Scientist: The target is orotate phosphoribosyltransferase: MESKTKEKLIKKLKEIGVVKKRRVNLKHAGISNFYVDIKKAYGEPKILDMIGKCIWKQIDKNITCVAAAGYGGIPLAAAVSGKYGLKLVLVREKPKEHGMNVWIDGYMPKKGDKVWIVDDVLTTGKSIKHIIKVIKKTDAKIFGCSVVVKRGDGQTDIPLFYILGAEDLL

The starting minibinder is: SIEKADKELEKIIKEIEKKSKKAKTAEEALKVLQDGMKAVRAHLEKNNGDVSDAVFDKAMKQLVKTNKKLLKLEQ

Folding the sequences together gives this model.
Amino acid sequence: MESKTKEKLIKKLKEIGVVKKRRVNLKHAGISNFYVDIKKAYGEPKILDMIGKCIWKQIDKNITCVAAAGYGGIPLAAAVSGKYGLKLVLVREKPKEHGMNVWIDGYMPKKGDKVWIVDDVLTTGKSIKHIIKVIKKTDAKIFGCSVVVKRGDGQTDIPLFYILGAEDLL
Amino acid sequence: SIEKADKELEKIIKEIEKKSKKAKTAEEALKVLQDGMKAVRAHLEKNNGDVSDAVFDKAMKQLVKTNKKLLKLEQ
């Protein structure tokens, strides 16, 4: 990502206050106890578009599907899907009672599909691991994932790209 | 055949590994990663996705290794 583009995004995210300090009942509550609310940025159309453009630069042009789960990822995936023409795979956090695949709404990935995963924040990587597990039950292949903010040392079994580290927003 | 496609993909994996070891800068590692991802994807397209899951997972593991090298070089 270009240094100017990254700096502009950081400035805009700071202006809308995506970092929030949390008061917790711990011995050493302090400034290190914070969380990043990227969903606040999704509410700003120009910022959402800017994030989507940054993610698109990370995605191989021949990817056919973008996949996400939950409120953290689905708005971003929808913006990327609609703007760049990718099929939208909606991975459920809770299975539905009926249907051929109880974990997937929207487009059902099939043989020949090449999938890219998006999410807002990476901490432990549990959300992305869930999405990988669900999609691996299909005949599609997963090529990589993008997150807006990487926080922590979470690992994935696929290539991982990010726009910002959490420290960039402090 | 799947066997032929798997053998060709293993050669691609070895080339990615070789280039990844030679990369000395973040820019070089990023290029290896991006070119490697494109090569794996193009190979799947050429073969209509007919590679084994085991060899495809091996390709992803190598790309993850290159990705980790990129992150270290960016520090």

Colleague: All structures and binding changes here come from computer prediction, with nothing measured at the bench.

Scientist: The first trial pairs F56W with N67S. What do the original residues touch?

Colleague: Both sit in the binder's third helix. F56 rests against the target's K141 and F143, while N67 lies on P159 and hydrogen-bonds to the L160 backbone. With the swaps, predicted binding is much weaker, so the starting design remains our reference, the best so far. Tryptophan keeps the same partners, but serine only grazes L160. Either the extra bulk or the lost hydrogen bond could be responsible.

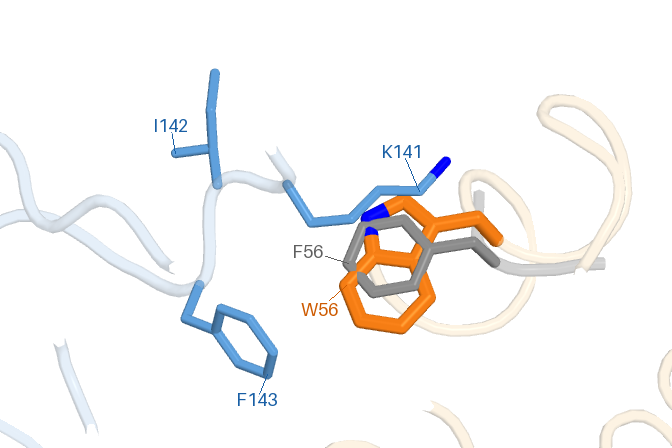
F56W beside target K141, I142 and F143, with the old side chain gray, the new one orange and target residues blue. The close-ups each come from a single predicted structure, whose polar contacts are dashed; some don't hold up in repeat predictions, and the text doesn't count them.

Scientist: What about D53Y, in the same helix?

Colleague: D53 forms a salt bridge with the target's K141. Replacing it is predicted to diminish binding sharply. Tyrosine finds no lasting partner, and hydrogen bonds gained elsewhere apparently cannot replace the charge pair.

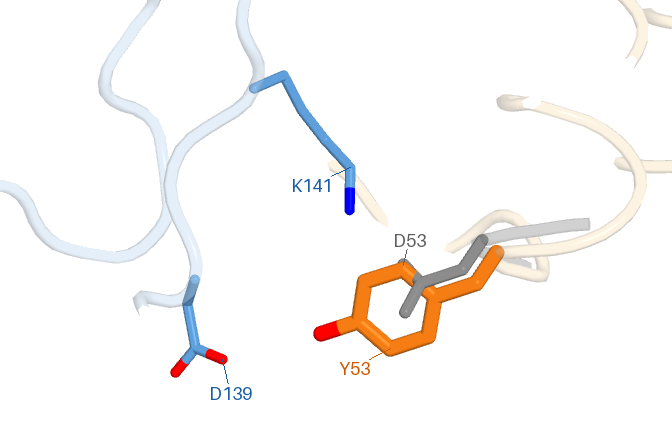
D53Y with target D139 and K141.

Scientist: And E45R together with F56S?

Colleague: E45, in the second helix, makes a salt bridge with the target's K114, and F56 covers K141 and F143. Predicted affinity is far lower, and the binder has no reliable placement. Arginine might repel the lysine, and serine gives up the ring's nonpolar surface, but their effects can't be separated.

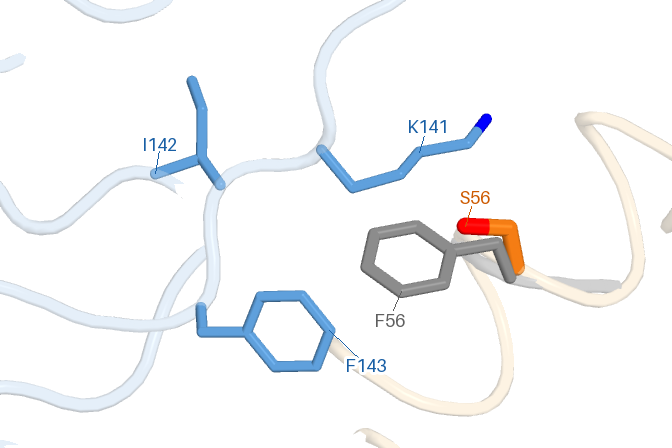
F56S, overlaid on the earlier design's pose, near target K141, I142 and F143.

Scientist: Suppose E45Q comes with V64I.

Colleague: E45 pairs with the target's K114, while V64, in the third helix, meets D157 and I158. Predicted binding is again much weaker, with the docking uncertain. Removing the negative charge may matter, as may crowding by isoleucine.

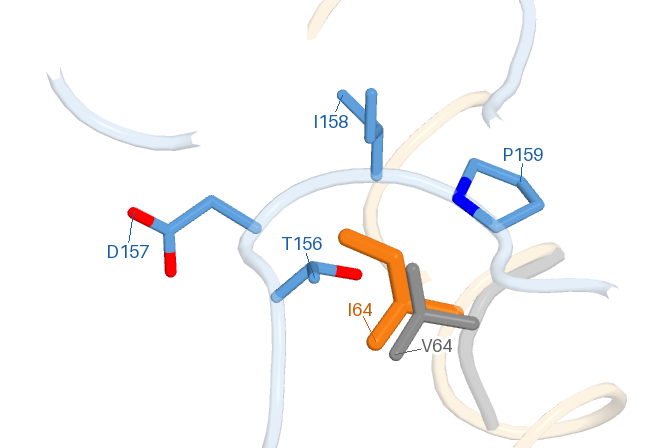
V64I among target T156, D157, I158 and P159.

Scientist: How do K38W and F56V fare?

Colleague: K38, in the second helix, only brushes the target's D60, and F56 leans on K141 and F143. This pair is predicted to diminish binding greatly. No trustworthy arrangement emerges, so it is only a guess that valine is too short to replace the ring.

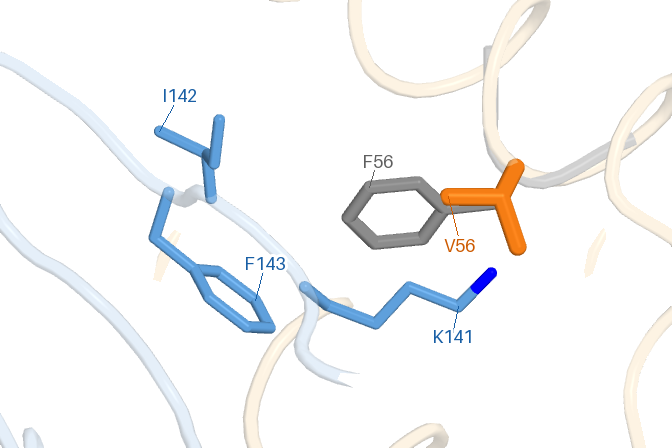
F56V, superimposed on the earlier design's pose, beside target K141, I142 and F143.

Scientist: What happens with L33K?

Colleague: L33, in the second helix, sits against the target's F161. With lysine there, predicted affinity is far lower and the complex is poorly defined. A charge is probably unwelcome on this greasy patch.

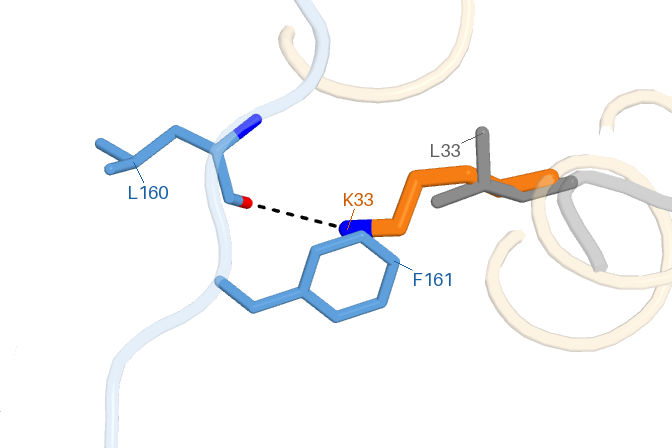
L33K near target L160 and F161.

Scientist: And N67L?

Colleague: N67 touches the target's P159 and hydrogen-bonds to the L160 backbone. Predicted binding becomes much weaker, without a dependable pose. Leucine is similar in size, but its side chain cannot hydrogen-bond, which plausibly explains the drop.

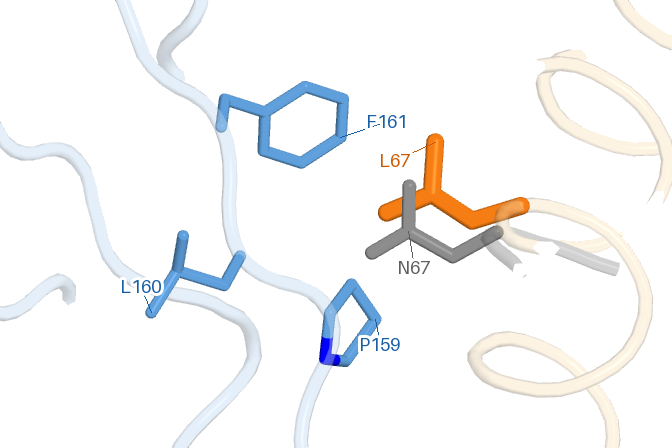
N67L alongside target P159, L160 and F161.

Scientist: What does E45D do?

Colleague: E45 both lies against the target's K114 and pairs with its charge. This swap is predicted to boost binding, and it joins the reference. Aspartate keeps the salt bridge while shedding the packing contact. Perhaps the shorter acid holds the pairing with less flexibility, though the contacts alone don't explain the gain.

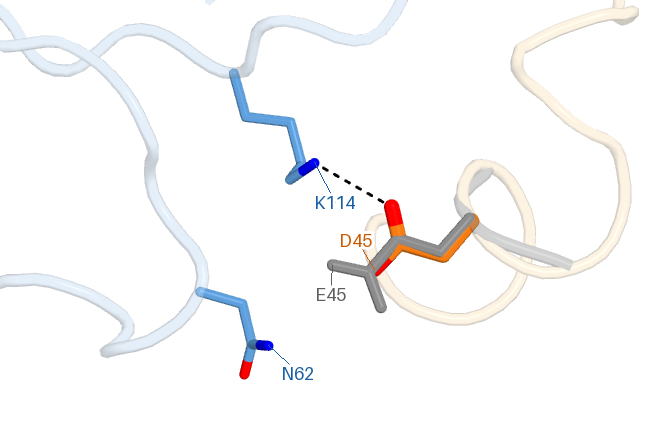
E45D with target N62 and K114.

Scientist: On that reference, how is M37Y?

Colleague: M37, in the second helix, nestles among the target's W116, P159 and F161. Predicted affinity comes out much lower. Tyrosine keeps those partners and adds F143, including a backbone hydrogen bond, but the binder's L33 and N67 lose P159. The rigid ring may displace its neighbors, so added contacts need not mean a better fit.

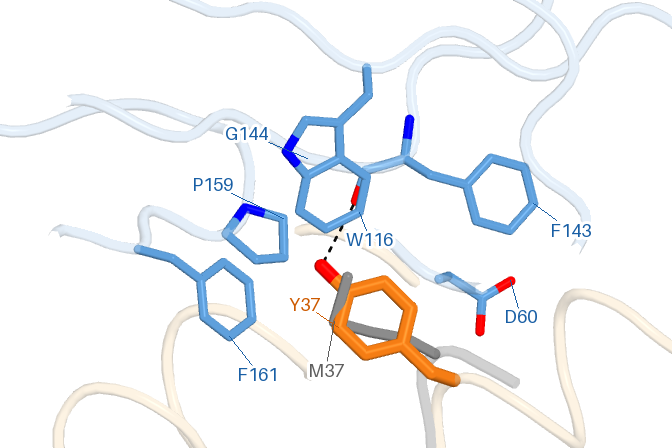
M37Y amid target D60, W116, F143, G144, P159 and F161.

Scientist: What about R41M plus T66V?

Colleague: R41, in the second helix, forms a salt bridge with the target's D60 and touches N62, K114 and F143. T66, in the third, has no consistent partner. Predicted binding is stronger, and both swaps enter the reference. Methionine fits against D60, I63, K114 and F143, while the binder's K38 takes over the salt bridge and M37 shifts from F161 to F143. A nonpolar chain may suit this spot beside a lysine. V66 stays off the target but could affect the fold, so neither swap gets sole credit.

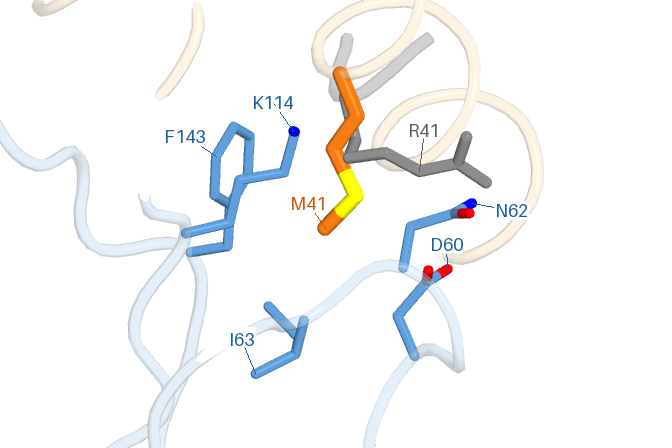
R41M surrounded by target D60, N62, I63, K114 and F143.

Scientist: Now take N67S by itself.

Colleague: Here N67 contacts the target's P159 and L160, hydrogen-bonding to the latter's backbone. Predicted affinity is essentially unchanged, and the reference keeps asparagine. Serine preserves that bond and the P159 contact, suggesting a small polar residue suffices. This casts suspicion on F56W in the first trial, although the background differed.

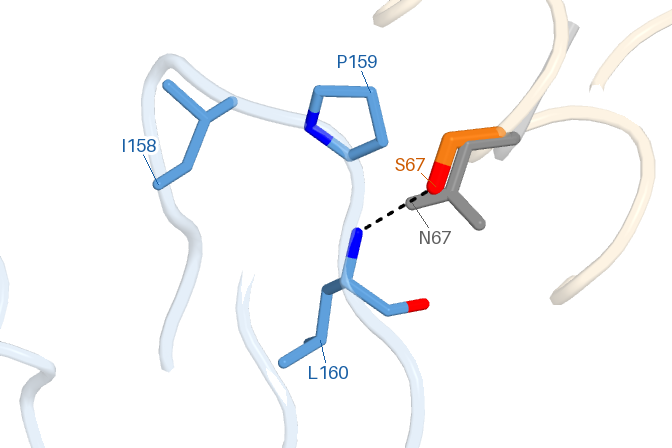
N67S next to target I158, P159 and L160.

Scientist: How about L44M with L63V?

Colleague: L44, in the second helix, rests on the target's K141 and F143, while L63, in the third, hardly reaches P159. Predicted binding stays about level, so neither is kept. Methionine merely skims K141, while valine settles onto P159. A loss and a gain may cancel.

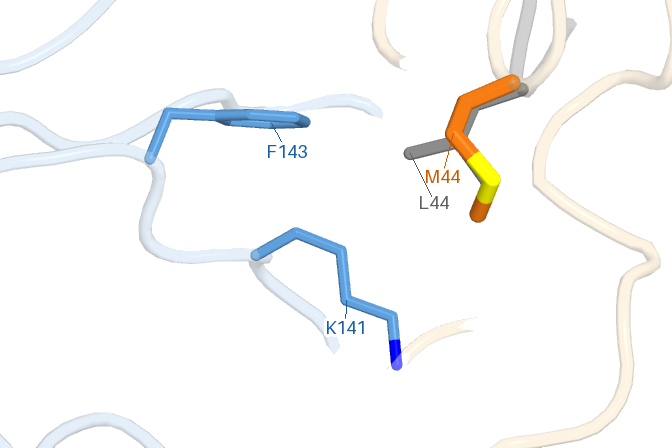
L44M near target K141 and F143.

Scientist: And L33I alongside F56R?

Colleague: L33 now covers the target's P159 and F161, and F56 still covers K141 and F143. Together the swaps are predicted to diminish binding severely. Isoleucine scarcely meets F161, and arginine leaves F143 and puts a positive charge beside K141. The binder's L44 and K38 lose contacts too. Repulsion and looser packing could both contribute.

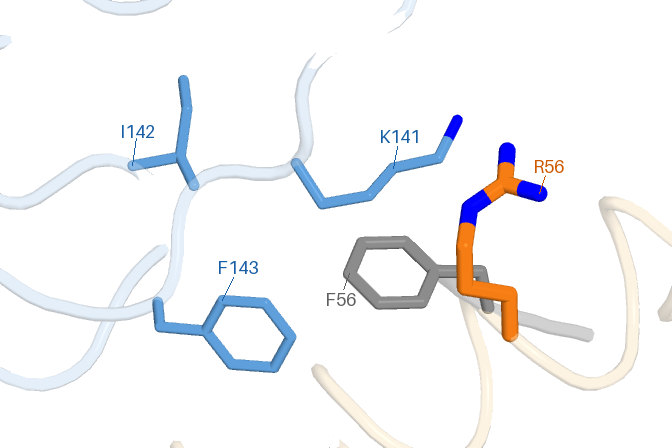
F56R with target K141, I142 and F143.

Scientist: What comes of E74R, near the binder's C-terminus?

Colleague: E74 has only a glancing contact with the target's Y162. Predicted affinity is far lower, and arginine holds on to nothing. The contacts don't account for so large a drop, though added positive charge may suit this lysine-rich target poorly.

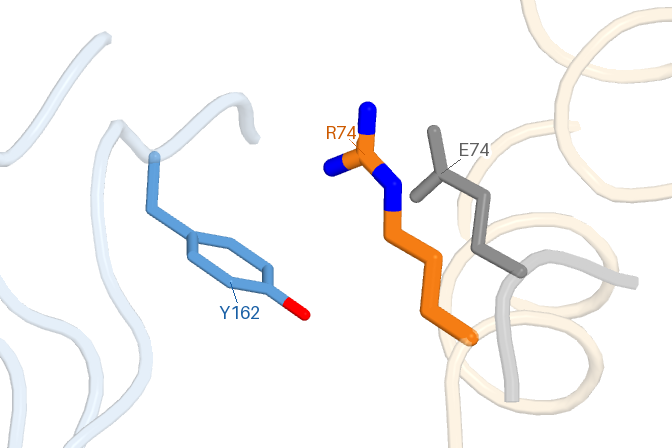
E74R near target Y162.

Scientist: And V40I?

Colleague: V40, in the second helix, presses on the target's F143. There is no appreciable change in predicted binding, so valine stays. Isoleucine touches the same ring, which suggests room for a slightly larger nonpolar residue.

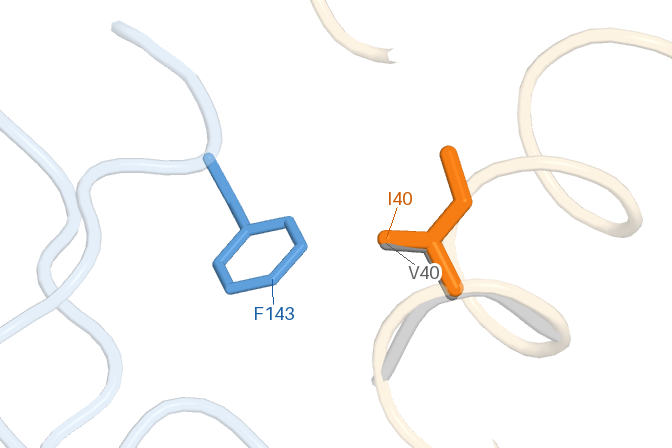
V40I beside target F143.

Scientist: What if L30R accompanies F56Y?

Colleague: L30, in the second helix, just grazes the target's F161, and F56 sits on K141 and F143. Predicted binding is weaker. Arginine has no stable partner, and tyrosine keeps K141 but trades F143 for a hydrogen bond to the I142 backbone. That may be a poor exchange, though L30R could also be responsible.

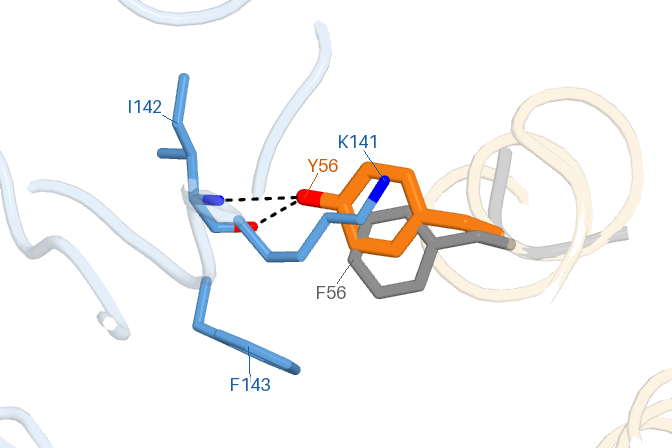
F56Y by target K141, I142 and F143.

Scientist: How does V64Q turn out?

Colleague: V64 lies against the target's D157 and I158. Glutamine gives lower predicted affinity. It touches I158 and P159 and hydrogen-bonds to the L160 backbone, while the binder's N67 loses its packing on P159 and L160. The longer chain seems to intrude on its neighbor.

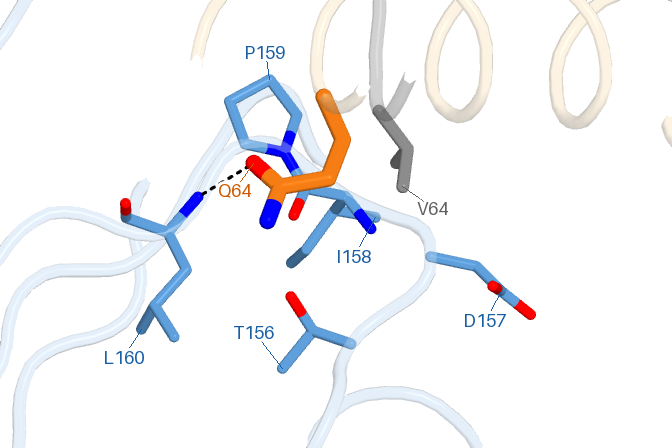
V64Q with target T156, D157, I158, P159 and L160.

Scientist: And M60L combined with N67F?

Colleague: M60, in the third helix, leans on the target's F143, while N67 contacts P159 and L160 and makes its backbone hydrogen bond. Predicted binding is much weaker. Leucine only skirts F143 and nearby residues, and phenylalanine lies on L160 and F161 without the bond. That echoes N67L, but either swap could contribute.

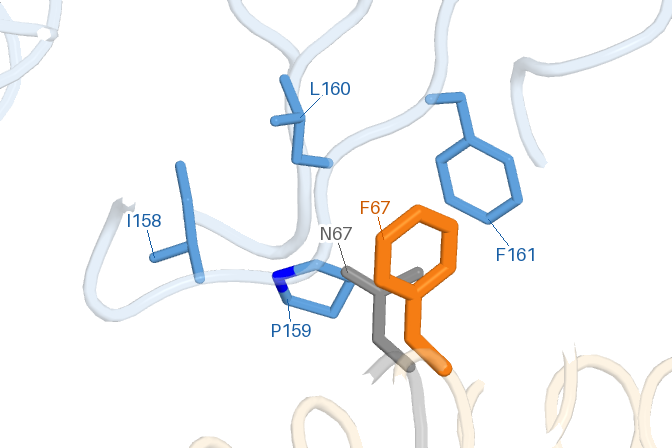
N67F against target I158, P159, L160 and F161.

Scientist: Which design comes out best overall?

Colleague: The one carrying R41M, E45D and T66V, with a confidently modelled interface and much stronger predicted binding than the start: SIEKADKELEKIIKEIEKKSKKAKTAEEALKVLQDGMKAVMAHLDKNNGDVSDAVFDKAMKQLVKVNKKLLKLEQ

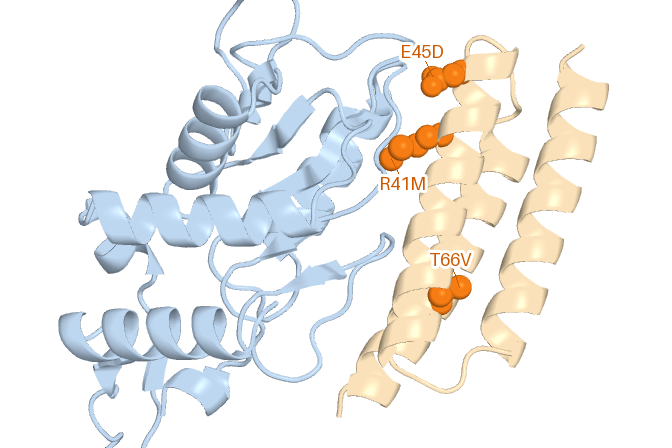
The final complex, with the target pale blue, the binder pale orange and side chains that differ from the start as orange spheres.

Scientist: So what does this target want from a binder?

Colleague: The predictions favor a nonpolar core from the binder's M37, V40, M41, L44, F56 and M60 around the target's F143, extended by L33 on P159 and F161, a compact V64 on I158, and L71 on Y162. Around it, they favor acids at binder positions 45 and 53, facing the target's K114 and K141, with aspartate preferred at 45. The binder's D50 and K38 add salt bridges to K111 and D60. Position 67 suits a small polar side chain that can hydrogen-bond to the L160 backbone.

They disfavor tyrosine at binder positions 37 and 53, positive charge at 33 and 74, glutamine at 64 and nonpolar residues at 67. F56 looks worth keeping, although every replacement came with another swap.